Design review of a minibinder against ribosomal protein eL30

The target was large ribosomal subunit protein eL30 from Methanococcus maripaludis.

Target sequence: MRRRSSMDINRAIRVAVDTGNVVLGTKQAIKNIKHGEGQLVIIADNCAKDVREDIFYYTQLSETPVYTHQATSIELGAICGKPFPVSALLVLEPGNSAILNVNNEE

Starting binder sequence: QANLSPEGLALLAENLEKQPNPKSLKVDPDDFDYELMYKIYSGLSPEVLEQIIKIYKKVAKKLGDEVVIRVMLFLEKVKAQ

Every structure and every effect on binding described here was predicted by computation, and none was measured.

Round 1 made the replacements Q19T+Y41E+V71Y, and predicted affinity stood below that of the starting design, which remained the running best. The binder's Tyr41, in helix 2, had rested against the target's Ile74 and Pro85. Its loop residue Gln19 had met target Gly81, and its Val71, in helix 4, had grazed target Pro83. The variant could not be placed reliably on the target. Putting a charged glutamate against two nonpolar residues was a plausible cause, although the three replacements were not separated.

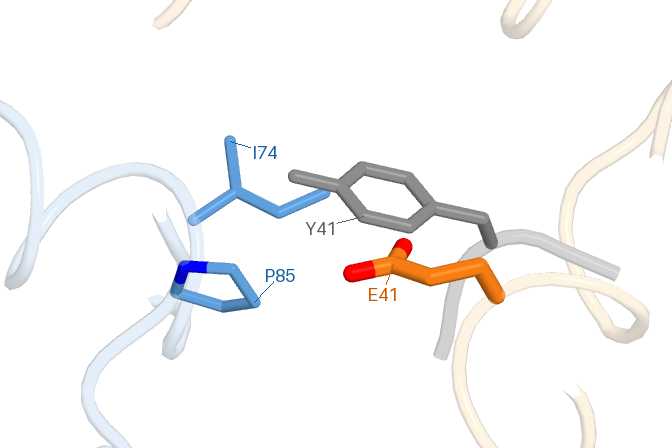
Y41E laid onto the earlier pose, with the old side chain in gray, the new one in orange and target Ile74 and Pro85 in blue. Only one of the repeated predictions is pictured each time, with dashes for its possible hydrogen bonds; the text counts only contacts that most of the models share.

In round 2, N15L+L25A+F32V left the design a weaker predicted binder. The binder's Asn15, in helix 1, had lain against target Ala78, while its loop residues Leu25 and Phe32 had respectively brushed target Lys82 and leaned on target Phe84. No dependable binding arrangement emerged. Shortening both loop side chains may have removed useful nonpolar surface, but the leucine at position 15 could also have contributed.

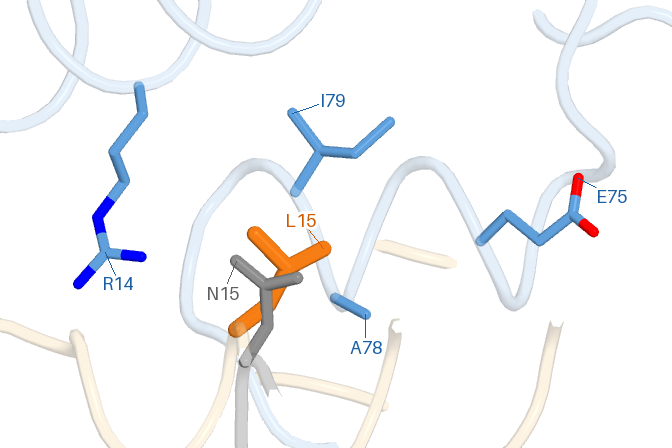
N15L laid onto the earlier pose, with target Arg14, Glu75, Ala78 and Ile79.

Round 3 tried Y41M alone, and affinity for the target was predicted to decrease sharply. With the binder's tyrosine gone from beside target Ile74 and Pro85, the model no longer settled on a placement. Methionine is hydrophobic, so that property alone seemed insufficient here. The broad, rigid ring probably covered those two residues in a way that a slim, flexible chain could not.

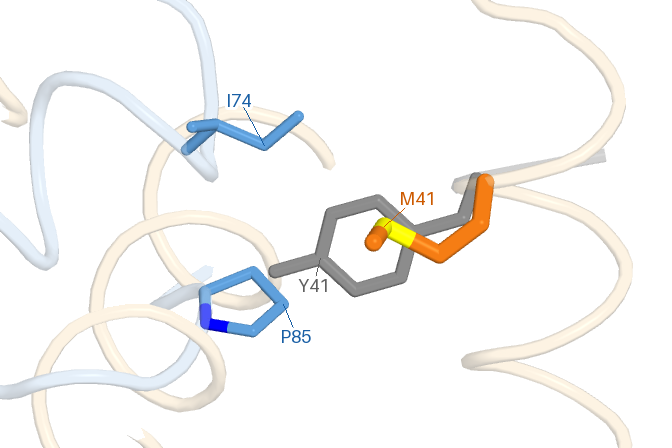
Y41M laid onto the earlier pose, with target Ile74 and Pro85.

Adding N15K+Y56L in round 4 was expected to make binding weaker. The binder's Tyr56, in helix 3, had formed a hydrogen bond to the backbone of target Pro83, and its Asn15 had touched target Ala78. A leucine side chain cannot make that bond, and the lysine may have brought positive charge close to target Arg14. The modelled complex was too uncertain to show whether either mattered.

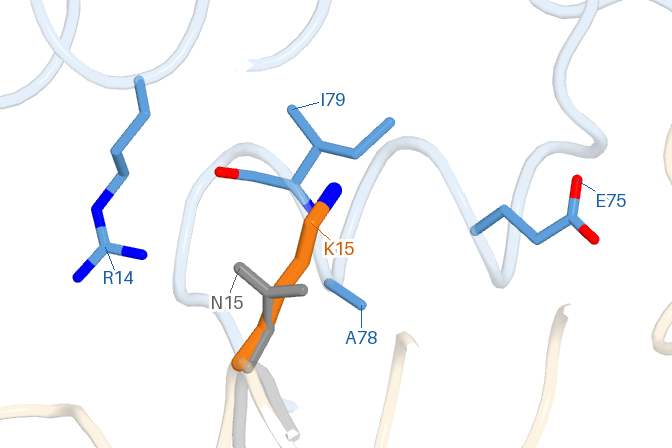
N15K laid onto the earlier pose, with target Arg14, Glu75, Ala78 and Ile79.

After Y56M in round 5, computed affinity stood above that of the running best, and the replacement was carried forward. The binder's Met56 made nonpolar contact with target Pro83 in place of the tyrosine's hydrogen bond, and the binder shifted on the target. Its Ser5 gained a hydrogen bond to target Glu75, its Leu12 moved from target Ile74 to Pro83, and its Leu16 reached target Lys82, while its Ile40 and Tyr41 drew away from target Pro85. The benefit in this background may have come from that resettling as much as from methionine's own contact.

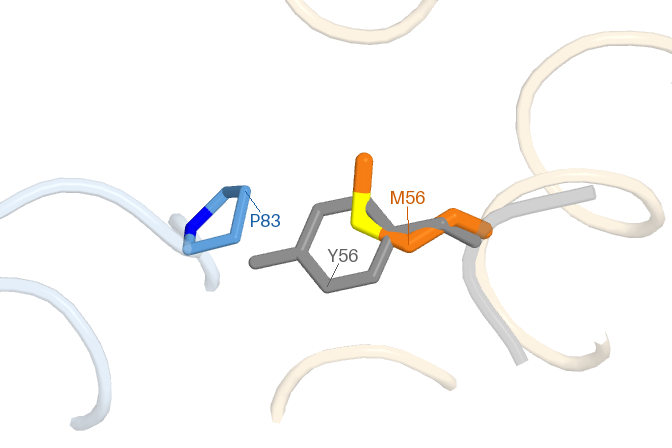
Y56M beside target Pro83, with the old binder laid onto the new pose.

In round 6, L11F+Q19Y+F32V left the design a much weaker binder in the prediction, with no trustworthy placement. The binder's Leu11, in helix 1, had fitted against target Glu75, Ala78 and Ile79. Its Gln19 had hydrogen bonded to target Lys82 and the backbone of Gly81, and its Phe32 had met target Phe84. Crowding at position 11, lost polar bonds at 19 and shorter reach at 32 were all possible causes.

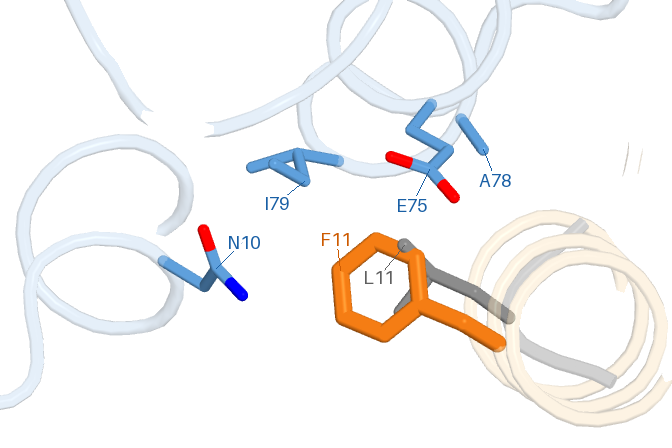
L11F with target Asn10, Glu75, Ala78 and Ile79.

With N15P+K18W+D31Y in round 7, affinity was predicted to fall steeply, and the binder's position became uncertain. The binder's Asn15 and the backbone of its Lys18 had both hydrogen bonded to target Arg14. Its loop residue Asp31 had bonded to the backbone of target Thr26, Lys27 and Gln28, a role that suits a small carboxylate far more than a bulky tyrosine. Proline could also have distorted helix 1, so no single replacement could be blamed.

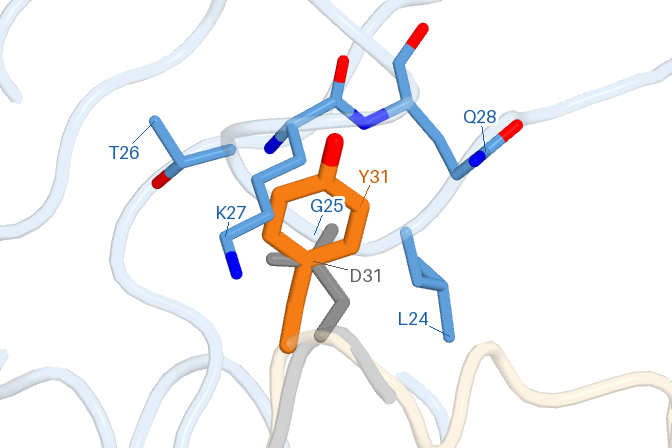
D31Y laid onto the earlier pose, with the target stretch from Leu24 to Gln28.

Adding L25M+V67L in round 8 was expected to make binding tighter, and both replacements joined the running best. The binder's Leu25 had contacted target Val17, Val22 and Leu24, whereas Met25 lay against target Leu24 and Lys82. In helix 4, Leu67 kept valine's contact with target Phe84, and the binder's Val71 now reached that ring too, although its Leu16 lost target Lys82. The longer side chains may have filled the interface more closely, but their individual shares were unknown.

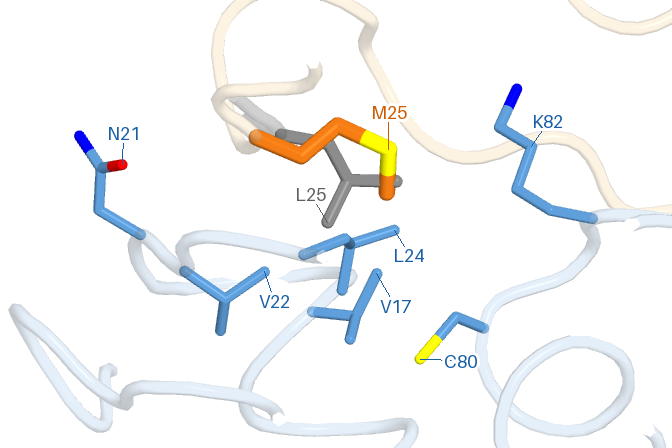
L25M with target residues including Val17, Val22, Leu24 and Lys82.

Round 9 tested F32L, and modelled affinity stood below that of the running best. The binder's Leu32 still touched target Phe84, and its Leu16 and Met25 picked up target Lys82 and Val17 respectively. These contacts did not explain the decline. An aromatic ring may simply have been a better partner for target Phe84 in this arrangement.

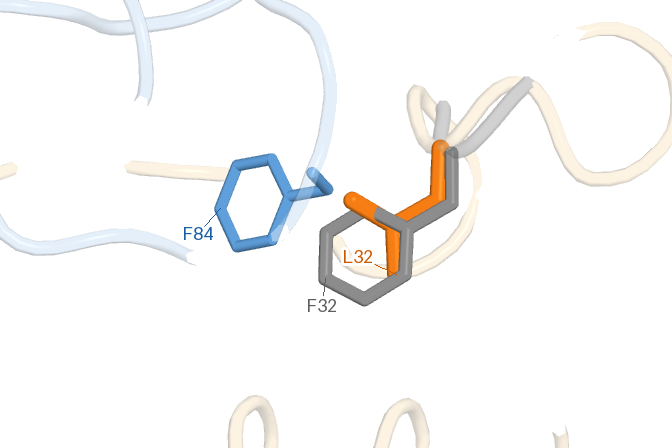
F32L beside target Phe84.

In round 10, Q19K+F32L+M56Y left the design a stronger predicted binder, and all three were carried forward. The binder's Lys19 gave up glutamine's hydrogen bonds to target Gly81 and Lys82 and only skimmed target Arg14. Its Leu32 stayed on target Phe84, while the restored Tyr56 both lay against target Pro83 and hydrogen bonded to its backbone. The binder shifted again, with its Leu12 returning from target Pro83 to Ile74 and its Leu16 gaining target Ala78 as its Leu11 lost it. Its Asn15 now bonded to target Arg14 through the backbone instead of the side chain. Because F32L alone had lost, and methionine had earlier beaten tyrosine at position 56, the gain probably depended on the combination or on Lys19, which was not tested alone.

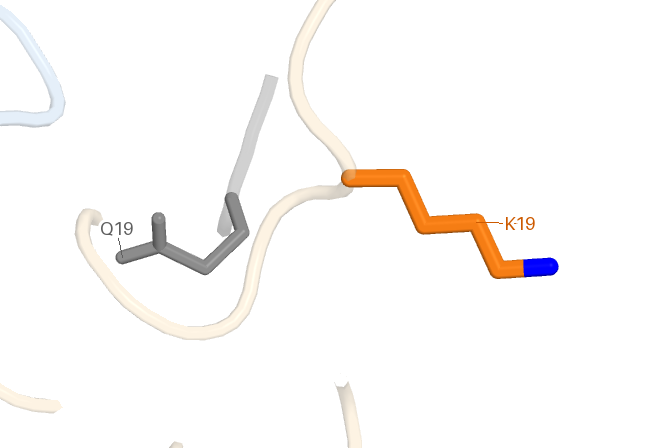
Q19K with the old binder laid onto the new pose and no target residue close enough to be drawn.

With N15I in round 11, affinity was predicted to decrease. The binder's Ile15 kept the contacts with target Ala78 and Ile79 but lost the backbone hydrogen bond to target Arg14. Nearby, the binder's Leu12 and Leu16 came off target Ala78, and Leu16 also left target Gly81. A new salt bridge from binder Asp33 to target Lys27 and a contact between binder Met37 and target Pro85 did not compensate. The branched isoleucine may have disturbed the seating of helix 1.

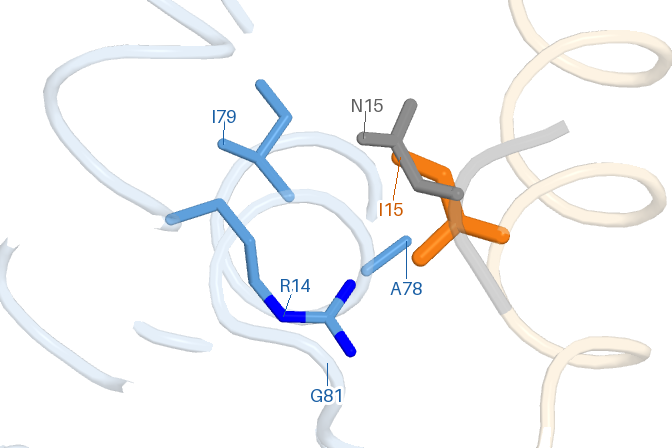
N15I with target Arg14, Ala78, Ile79 and Gly81.

Adding Q1V+K18D+V71L in round 12 was expected to make binding far weaker. At the binder's N terminus, Val1 kept only a faint contact with target Asn46, where glutamine had made a hydrogen bond. Its Asp18 made no lasting contact, losing the backbone bond from Lys18 to target Arg14. Its Leu71 reached target Phe84 as well as Pro83, but its Leu12 and Leu16 lost target Ile74 and Ala78 respectively. Lost polar bonds and a loosened helix 1 offered a likely explanation, though the larger Leu71 could not be cleared.

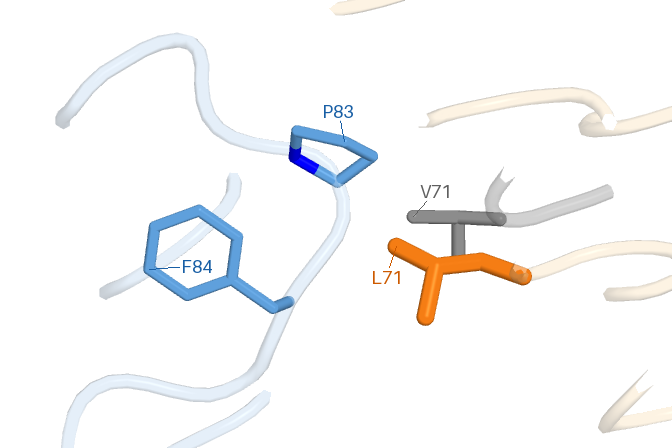
V71L with target Pro83 and Phe84.

After V27A+Y41Q+L44F in round 13, predicted affinity stood far below that of the running best, and no reliable complex was obtained. The binder's loop residues Val27 and Leu44 had covered target Phe84 and Ile74 respectively, and its Tyr41 had spanned target Ile74 and Pro85. The result agreed with the need for a ring at position 41 suggested by round 3, although the smaller Ala27 and bulkier Phe44 may have added to the loss.

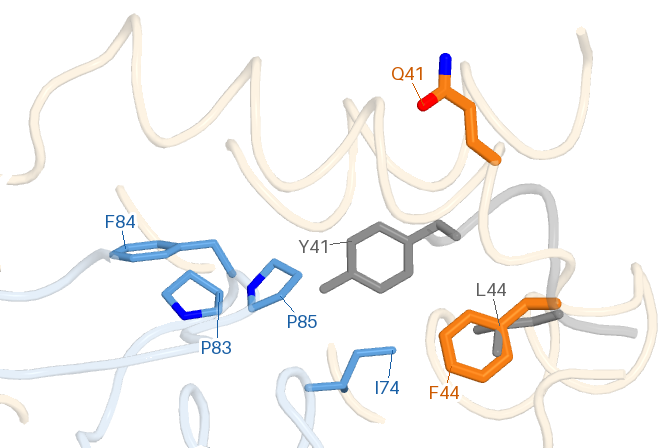
Y41Q+L44F laid onto the earlier pose, with target Ile74, Pro83, Phe84 and Pro85.

In round 14, L16F left the design a much weaker binder by computation. The binder's Leu16, in helix 1, had nestled among target Ala78, Gly81, Lys82 and Pro83. Phenylalanine kept all but Ala78, and the backbone bond from binder Lys18 to target Arg14 disappeared. The ring was probably too large or too flat for a site that leucine had fitted closely.

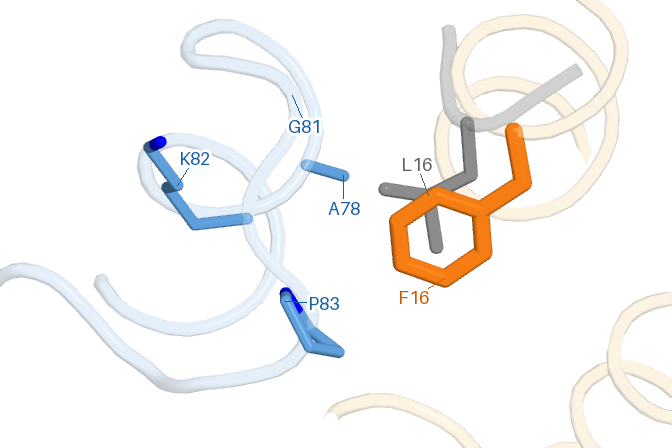
L16F with target Ala78, Gly81, Lys82 and Pro83.

With N15I+L67V in round 15, affinity was predicted to drop greatly. The binder's Ile15 retained only target Ala78, losing Ile79 and the bond to Arg14, while its Val67 kept target Pro83 but no longer reached Phe84. Helix 1 also lost contacts with target Glu75 and Ala78 through its leucines. N15I alone had cost less against the same running best, which suggested that leucine's extra reach at position 67 mattered.

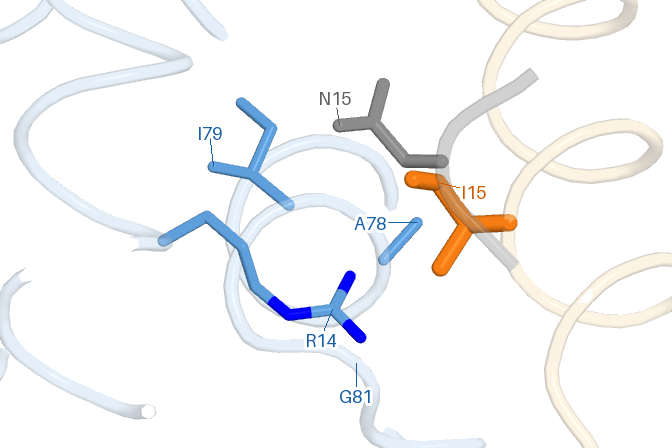
N15I beside target Arg14, Ala78, Ile79 and Gly81.

Adding L4I+I40V+V68R in round 16 was expected to make binding much weaker. The binder's Ile4, in a loop, still met target Ile74, and its Val40, in helix 2, still met target Ile74 and Pro85. Its Arg68, in helix 4, kept target Pro83 and added a hydrogen bond to the backbone of Gly81, while its Met37 moved from target Phe84 to Pro85. The contacts did not account for so large a loss. Partial burial of arginine's charge or a looser fit around target Ile74 remained guesses.

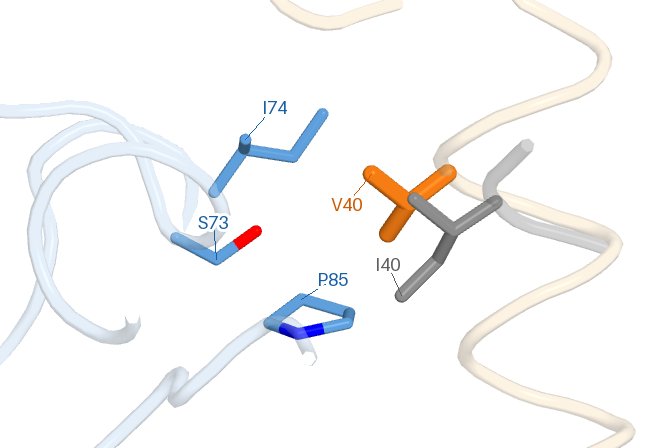
I40V with target Ser73, Ile74 and Pro85.

The best design overall was that of round 10, which had a confidently modelled interface and was predicted to bind far better than the start. It differed from the start by Q19K+L25M+F32L+V67L, position 56 having returned to tyrosine.

Final binder sequence: QANLSPEGLALLAENLEKKPNPKSMKVDPDDLDYELMYKIYSGLSPEVLEQIIKIYKKVAKKLGDELVIRVMLFLEKVKAQ

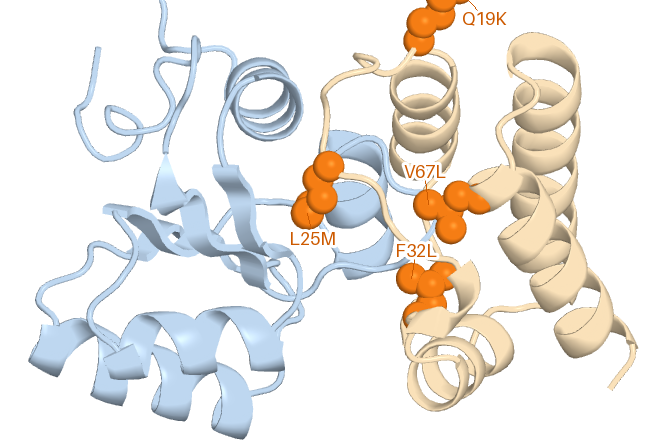
The whole final complex, with the target in pale blue, the binder in pale orange and the side chains that differ from the start as orange spheres.

The predictions favored a closely fitted nonpolar surface over the target's Ile74, Ala78 and Ile79 and its loop from Gly81 to Pro85. The clearest preferences on the binder, each backed by a single replacement, were the ring of Tyr41 over target Ile74 and Pro85, the moderate size of Leu16 between target Ala78 and Pro83, and the small, polar Asn15 beside target Arg14. Leucine was also favored over valine at binder position 67, where it reached both target Pro83 and Phe84.

With less certainty, the predictions favored keeping the binder's Leu4, Leu11, Leu12, Ile40 and Leu44 against the target helix, Met25 against target Leu24 and Val27 against target Phe84, along with hydrogen bonds from the binder's Gln1 and the backbone of its Lys18. The choices of tyrosine or methionine at binder position 56, and of phenylalanine or leucine at 32, appeared to depend on the rest of the design. The predictions argued against removing the ring at 41, adding one at 16 or placing isoleucine at 15 and, more tentatively, against valine at 32 or a charge at 41 or 68.